Designing a nanobody against a tail assembly chaperone

The target is a tail assembly chaperone, possibly a single domain of the protein. The binding site combines a helical surface with neighbouring loops, including the chain's C-terminal stretch.

Target sequence: MRLGDIYGIPKEQEFPFGKLKFSPINIDYWIRLERDYGKSIEDFANTSPDNPLRTLDVLLSMLHCATYPYVKEEHTFESWMDVLAQYATAYPVLVEWFLLYVNESLAPPDGKKGKVSRPKS

Starting nanobody: QVQLVESGGGLVQPGGSLRLSCAASGIYIPFARVGWYRQAPGKQRELVARSNALGSTEYADSVKGRFTISRDNDKSTVYLQMNSLKPEDTAVYYCNIHRGPDEDDEGGDSWGQGTQVTVSS

The two are predicted to dock like this:
Amino acid sequence: MRLGDIYGIPKEQEFPFGKLKFSPINIDYWIRLERDYGKSIEDFANTSPDNPLRTLDVLLSMLHCATYPYVKEEHTFESWMDVLAQYATAYPVLVEWFLLYVNESLAPPDGKKGKVSRPKS
Amino acid sequence: QVQLVESGGGLVQPGGSLRLSCAASGIYIPFARVGWYRQAPGKQRELVARSNALGSTEYADSVKGRFTISRDNDKSTVYLQMNSLKPEDTAVYYCNIHRGPDEDDEGGDSWGQGTQVTVSS
Repeated sequence: MRLGDIYGIPKEQEFPFGKLKFSPINIDYWIRLERDYGKSIEDFANTSPDNPLRTLDVLLSMLHCATYPYVKEEHTFESWMDVLAQYATAYPVLVEWFLLYVNESLAPPDGKKGKVSRPKS
Repeated sequence: QVQLVESGGGLVQPGGSLRLSCAASGIYIPFARVGWYRQAPGKQRELVARSNALGSTEYADSVKGRFTISRDNDKSTVYLQMNSLKPEDTAVYYCNIHRGPDEDDEGGDSWGQGTQVTVSS
């Protein structure tokens, strides 16, 4: 079993502003987030509309941590943070997508089972 | 593993109200897409109400203004408040929680067992 199979593989996603690449949300991600951003899984779990500046700070740190490895040749740490702050404000789909991506890693979808499909129309 | 348990269904007169509850375990509902679906005898399961991970809601035209989806993250519970009930609302109501960003990934869907709502004059 390769380390990529244990820790997952990077995810690419198309947005209205272009494509982003995201590191897997695995043990290495959470270590990097704490080491380089001072944020933890507990900070993520405690995000709240009642504290919007702290919530934004946590979410931007997490988003930056996941994306920066793939743009560091073109951006400084600070310039990429500025770009992400603008994207997150202008494109709510980025934040919603990323929250779902993180949540999936904490409780991955079940494999095959007798499921009733959601209506698609 | 994710488990969803619906409750609050029953028999009610036209014009009455019911509040359905969906208690979720094994999943972090603040960052999931949640929804209520219903299935009347001989018909396909249809969307009633859903809420994305940011709290934005969508309703079937037939229930707009009468039904309200909400969630209580501290109780890990999703609600459907149903007011001004009509006989055509008679159906089995199912809670759905979808985790992960790929809406078409059926492995991300969890369903409850359903709760019967009967509206009869």

Residues are numbered sequentially along each chain, not by an antibody convention. All structures and effects here come from computation, not from experiment. Each variant is made from the baseline, the best design so far, and compared with it. Mutations always refer to the binder.

1. Problem: How does the starting design respond to Arg50Gln/Glu103Thr, in CDR2 and CDR3? Solution: The pair is expected to reduce affinity greatly. Binder Arg50 has no stable contact in the baseline, while the backbone of Glu103 hydrogen-bonds to target Arg118. The variant cannot be placed reliably, so its contacts are unknown. Losing an acid near that arginine may matter, but the mutations cannot be separated.

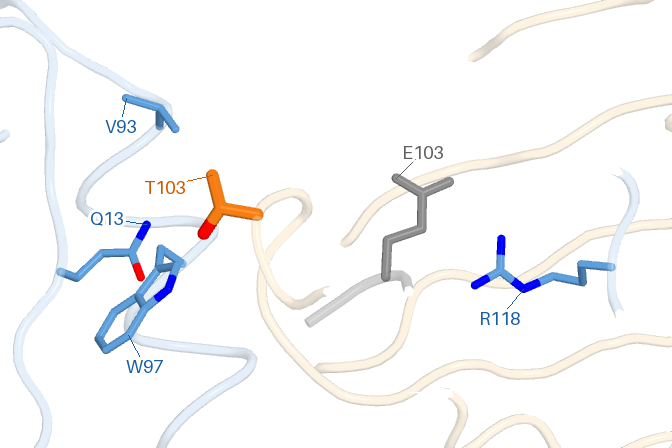
Glu103Thr, overlaid on the earlier pose near target Gln13, Val93, Trp97 and Arg118, with the old side chain gray, the new one orange and target residues blue. In every panel, a dashed line is a polar contact in that particular model; the text follows the consensus of the predictions, so the two can differ.

2. Problem: What follows from Tyr28Ser/Leu54Val, in CDR1 and CDR2? Solution: These mutations are predicted to diminish binding sharply. Binder Tyr28 hydrogen-bonds to the backbone of target Ala45 and, through its own backbone, to Asn103. Binder Leu54 rests against target Pro92 and Glu96. Both replacements are shorter and may fail to reach their partners, though no dependable pose emerges to confirm this.

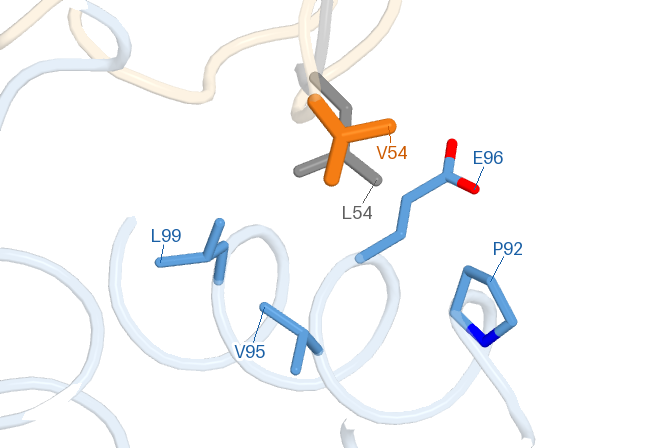
Leu54Val with target Pro92, Val95, Glu96 and Leu99.

3. Problem: What is the effect of Pro30Lys in CDR1 together with Gly107Asp/Asp109Ser in CDR3? Solution: The combination is expected to reduce affinity, and its pose is uncertain. Binder Pro30 has no lasting contact, Gly107 grazes target Asp110, and Asp109 forms a salt bridge with target Arg118. Serine cannot keep that charge pairing, and a new aspartate might repel Asp110. Either could contribute.

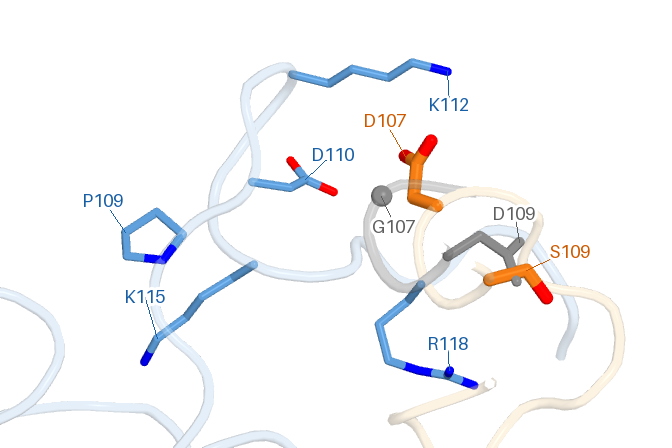
Gly107Asp/Asp109Ser with target Pro109, Asp110, Lys112, Lys115 and Arg118.

4. Problem: How does Pro101Phe, in CDR3, fare? Solution: This mutation alone is predicted to diminish binding severely. Binder Pro101 nestles against target Trp97, Leu100, Tyr101 and Glu104, whereas the variant has no trustworthy placement. Although phenylalanine is hydrophobic, it is probably too bulky here, and it gives up proline's restraint on the loop backbone.

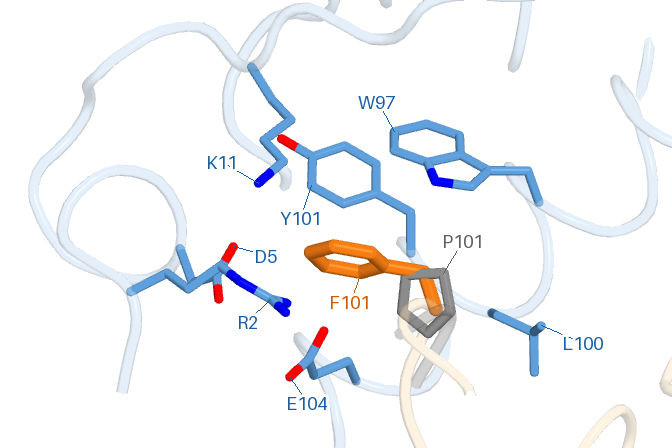
Pro101Phe with target residues including Trp97, Leu100, Tyr101 and Glu104.

5. Problem: What does Phe31Tyr/Gly108Leu, in CDR1 and CDR3, do? Solution: The pair is expected to enhance affinity and becomes the baseline. Binder Tyr31 retains phenylalanine's contacts with target Phe44, Leu99 and Asn103, including the backbone hydrogen bond to Asn103, and adds a hydrogen bond to Thr47. Where binder Gly108 had no steady partner, leucine lies against target Glu104 and Pro109. Both the added hydroxyl and the added nonpolar surface plausibly help, but their shares are unknown.

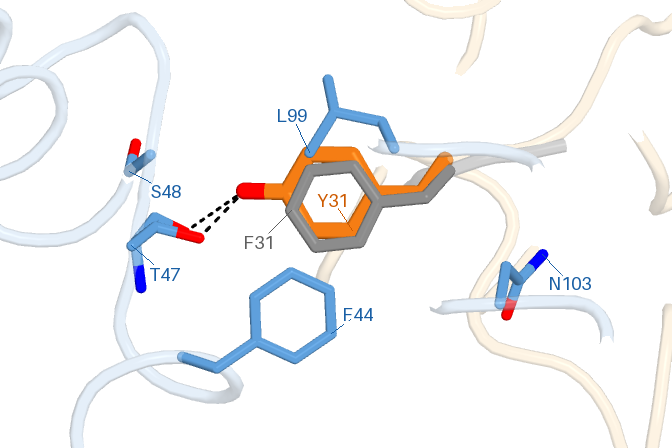
Phe31Tyr with target Phe44, Thr47, Ser48, Leu99 and Asn103.

6. Problem: What happens when Glu103Asp shortens an acidic side chain in CDR3? Solution: The change is predicted to boost binding and is carried forward. In this baseline, binder Glu103 makes both a salt bridge and a backbone hydrogen bond with target Arg118, and aspartate does the same. The contacts therefore do not explain the gain. Perhaps the shorter acid sacrifices less flexibility when it pairs.

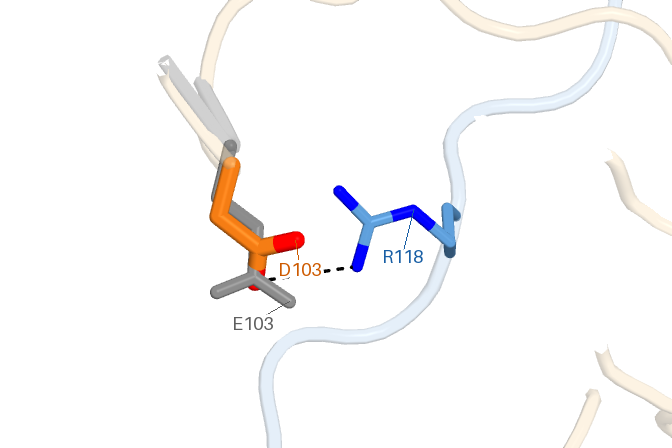
Glu103Asp with target Arg118.

7. Problem: What is the consequence of Ala32Asn, in CDR1? Solution: A large reduction in affinity is expected. Alanine and asparagine both merely brush target Leu100 and Asn103, so the contacts offer no explanation. The amide might disturb the shape of CDR1, between binder residues that do engage the target.

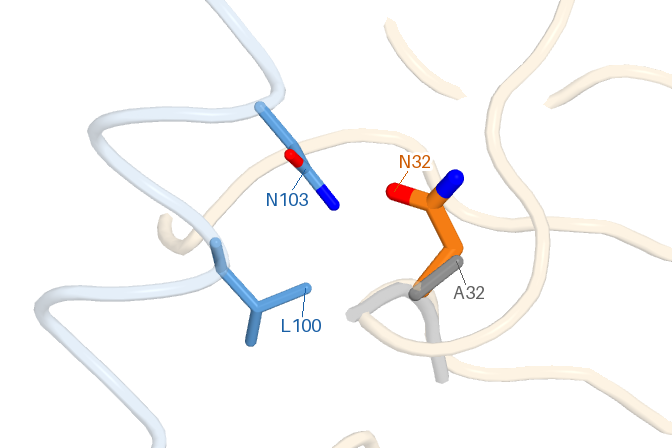
Ala32Asn with target Leu100 and Asn103.

8. Problem: How does the design respond to Pro30His/Ala32Thr in CDR1 with Gly107Ala in CDR3? Solution: Together they are predicted to boost binding, and all enter the baseline. Binder Pro30 had no stable partner, but histidine hydrogen-bonds to the backbone of target Thr47 and uses its own backbone to bond with Asn103. Proline lacks a backbone NH and a polar side chain, so this is an appealing explanation, although no variant isolates it. Binder Thr32 stays in only light contact with target Leu100 and Asn103, and Ala107 loses glycine's faint contact with Asp110. Position 32 evidently can accept something larger than alanine, at least in this combination.

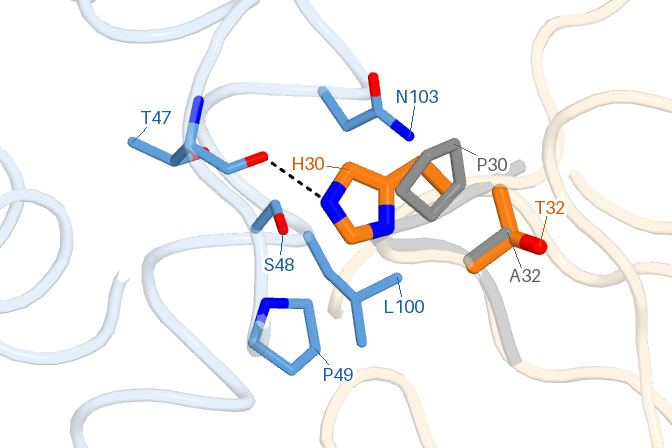
Pro30His/Ala32Thr with target Thr47, Ser48, Pro49, Leu100 and Asn103.

9. Problem: What comes of Asn52Lys in CDR2 with Asp103Glu/Ser110Arg in CDR3? Solution: This set is expected to reduce affinity markedly and leaves the pose unresolved. Binder Asn52 sits against target Glu96, Asp103 pairs with Arg118, and Ser110 skims target Asp110. Placing positive charges near acids looks attractive, but the long side chains may not fit. The variant also undoes the favorable Glu103Asp, so no single cause can be assigned.

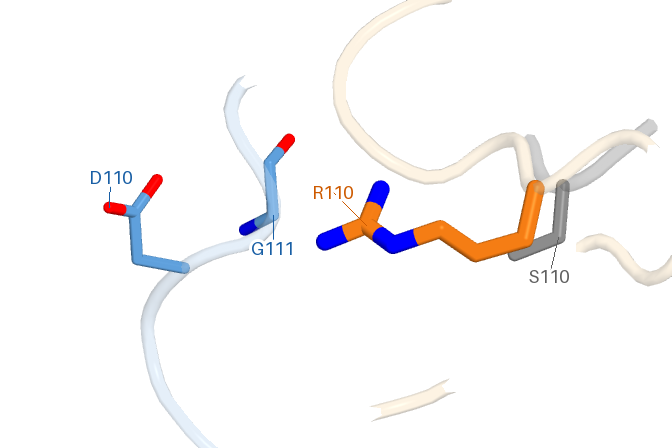
Ser110Arg with target Asp110 and Gly111.

10. Problem: How does Arg99Ser/Gly100Asn, in CDR3, compare with the baseline? Solution: The prediction is strongly diminished binding, with no reliable pose. Binder Arg99 forms a salt bridge with target Asp110, which serine cannot replace. Binder Gly100 lies at the fringe of target Leu100 and Glu104, where a side chain could crowd the interface or alter the turn. Either change might be responsible.

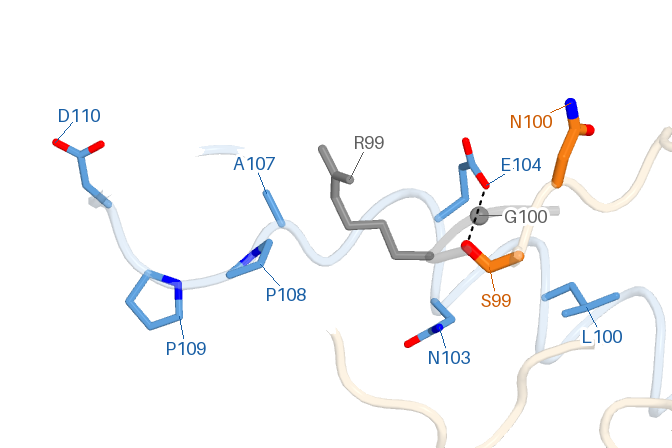
Arg99Ser/Gly100Asn with target residues including Leu100, Glu104 and Asp110.

11. Problem: What does Leu54Phe, in CDR2, do on its own? Solution: It is expected to reduce affinity substantially. Like leucine, phenylalanine contacts target Pro92, Val95 and Glu96, but the surroundings shift. Binder Tyr28 gains contact with target Phe44 and Ala45, and His30 gains a hydrogen bond to Thr47. Meanwhile, backbone hydrogen bonds are lost from binder Tyr31 to target Asn103 and from binder Ala53 to target Glu96. The larger ring probably nudges the loops out of position.

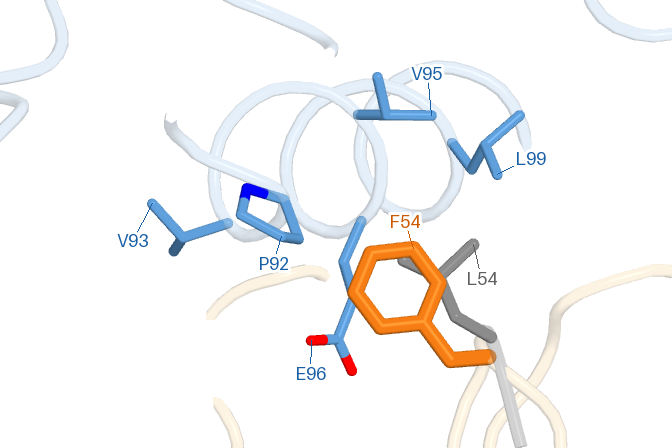
Leu54Phe with target Pro92, Val93, Val95, Glu96 and Leu99.

12. Problem: What results from Leu54Lys in CDR2 with His98Trp/Glu106Gln in CDR3? Solution: Binding is predicted to diminish greatly, and the variant's placement is uncertain. Binder Leu54 covers target Pro92, Val95 and Glu96, His98 lightly meets Leu100 and Arg118, and Glu106 hydrogen-bonds to Ser117. Lysine may suit the partly nonpolar patch poorly despite the nearby acid, but tryptophan's bulk or the lost negative charge could also matter.

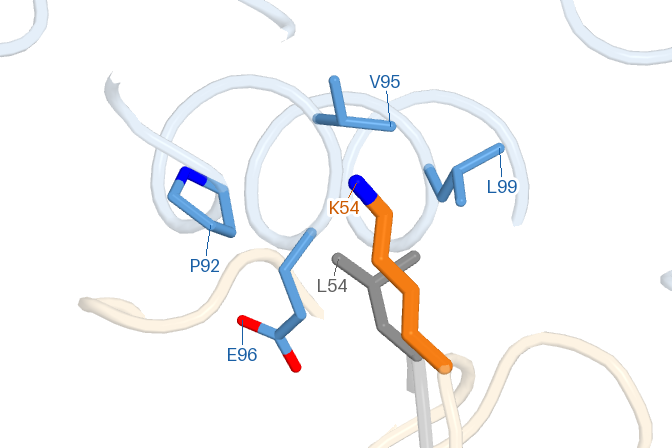
Leu54Lys, overlaid on the earlier pose, with target Pro92, Val95, Glu96 and Leu99.

13. Problem: How does Leu54Ser, in CDR2, fare alone? Solution: A steep reduction in affinity is expected. No credible pose remains once leucine's contacts with target Pro92, Val95 and Glu96 are given over to a small, polar residue. Taken with the phenylalanine result, this suggests that the site needs both nonpolar surface and the right size.

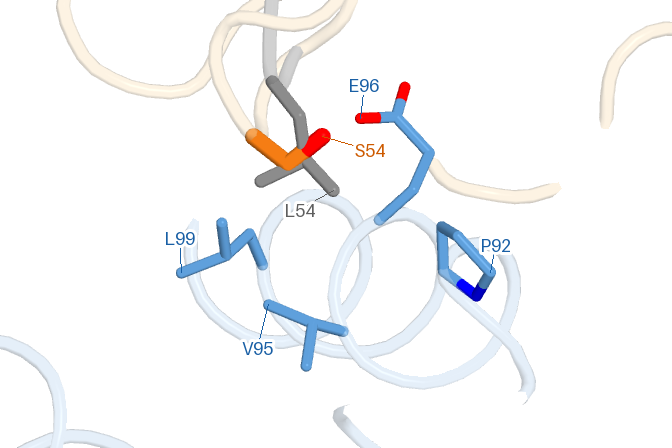
Leu54Ser with target Pro92, Val95, Glu96 and Leu99.

14. Problem: What is the effect of Leu54Asn/Glu58Thr in CDR2 with Asp109Ser in CDR3? Solution: The combination is predicted to diminish binding heavily, without a settled pose. Asparagine approaches leucine's size but is polar, a likely mismatch for target Pro92 and Val95. Binder Glu58 only grazes target Ser121, while Asp109Ser again removes a salt bridge to Arg118. The loss cannot be apportioned.

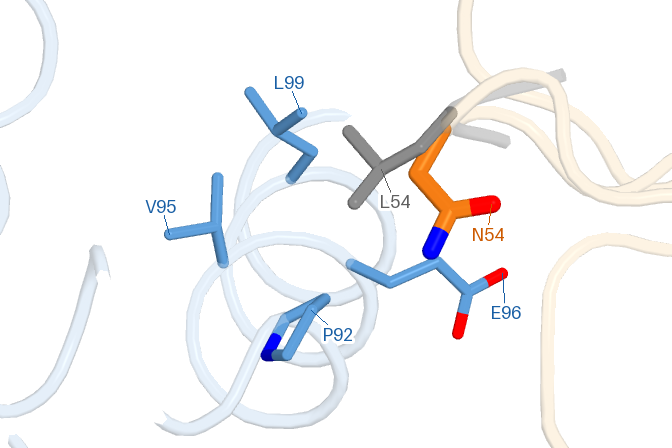
Leu54Asn, overlaid on the earlier pose, with target Pro92, Val95, Glu96 and Leu99.

15. Problem: What happens with Leu54Ser/Pro101Tyr, in CDR2 and CDR3? Solution: The pair is expected to reduce affinity drastically and cannot be positioned with confidence. It replaces both the leucine against target Pro92 and Val95 and the proline against Trp97, Leu100 and Tyr101. Tyrosine may be too bulky, as phenylalanine seems to be, but Leu54Ser alone could account for the result.

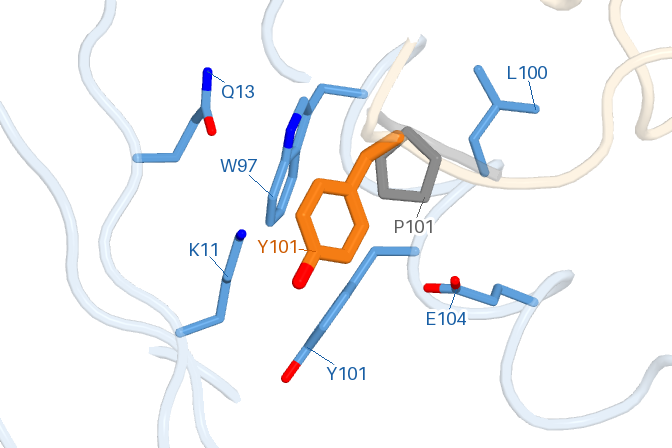
Pro101Tyr, overlaid on the earlier pose, with target residues including Trp97, Leu100, Tyr101 and Glu104.

The best design is variant 8, carrying Pro30His/Phe31Tyr/Ala32Thr/Glu103Asp/Gly107Ala/Gly108Leu. It is expected to enhance affinity greatly over the start, and its interface is modelled with confidence.

Final nanobody: QVQLVESGGGLVQPGGSLRLSCAASGIYIHYTRVGWYRQAPGKQRELVARSNALGSTEYADSVKGRFTISRDNDKSTVYLQMNSLKPEDTAVYYCNIHRGPDDDDEALDSWGQGTQVTVSS

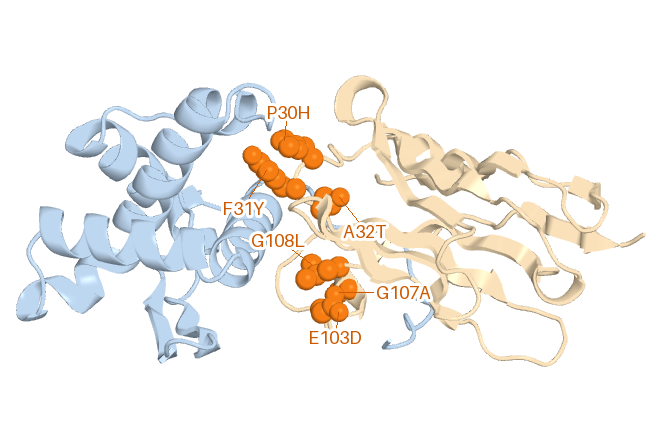
The whole final complex, with the target pale blue, the binder pale orange and side chains that differ from the start shown as orange spheres.

On the target's helices, the predictions favor closely fitted nonpolar side chains: binder Leu54 against Pro92 and Val95, and the compact Pro101 against Trp97, Leu100 and Tyr101. They favor hydrogen-bonding rings at binder positions 30 and 31, reaching target Thr47 while their backbones engage Asn103. Binder Arg33 and the Ala53 backbone hold target Glu96.

Along the C-terminal stretch, the favored design matches charges. Binder Asp103 and Asp109 pair with target Arg118, Asp104 with Lys120, and Arg99 with Asp110. Framework Tyr37 and Trp111 add aromatic contact with target Arg118, and binder Leu108 lies against the helical Glu104.

The predictions most directly argue against phenylalanine or serine at binder position 54, phenylalanine at 101 and asparagine at 32, and they prefer aspartate to glutamate at 103. Removing the charge at 99, 103 or 109 also looks unfavorable, though that evidence comes only from combined mutations.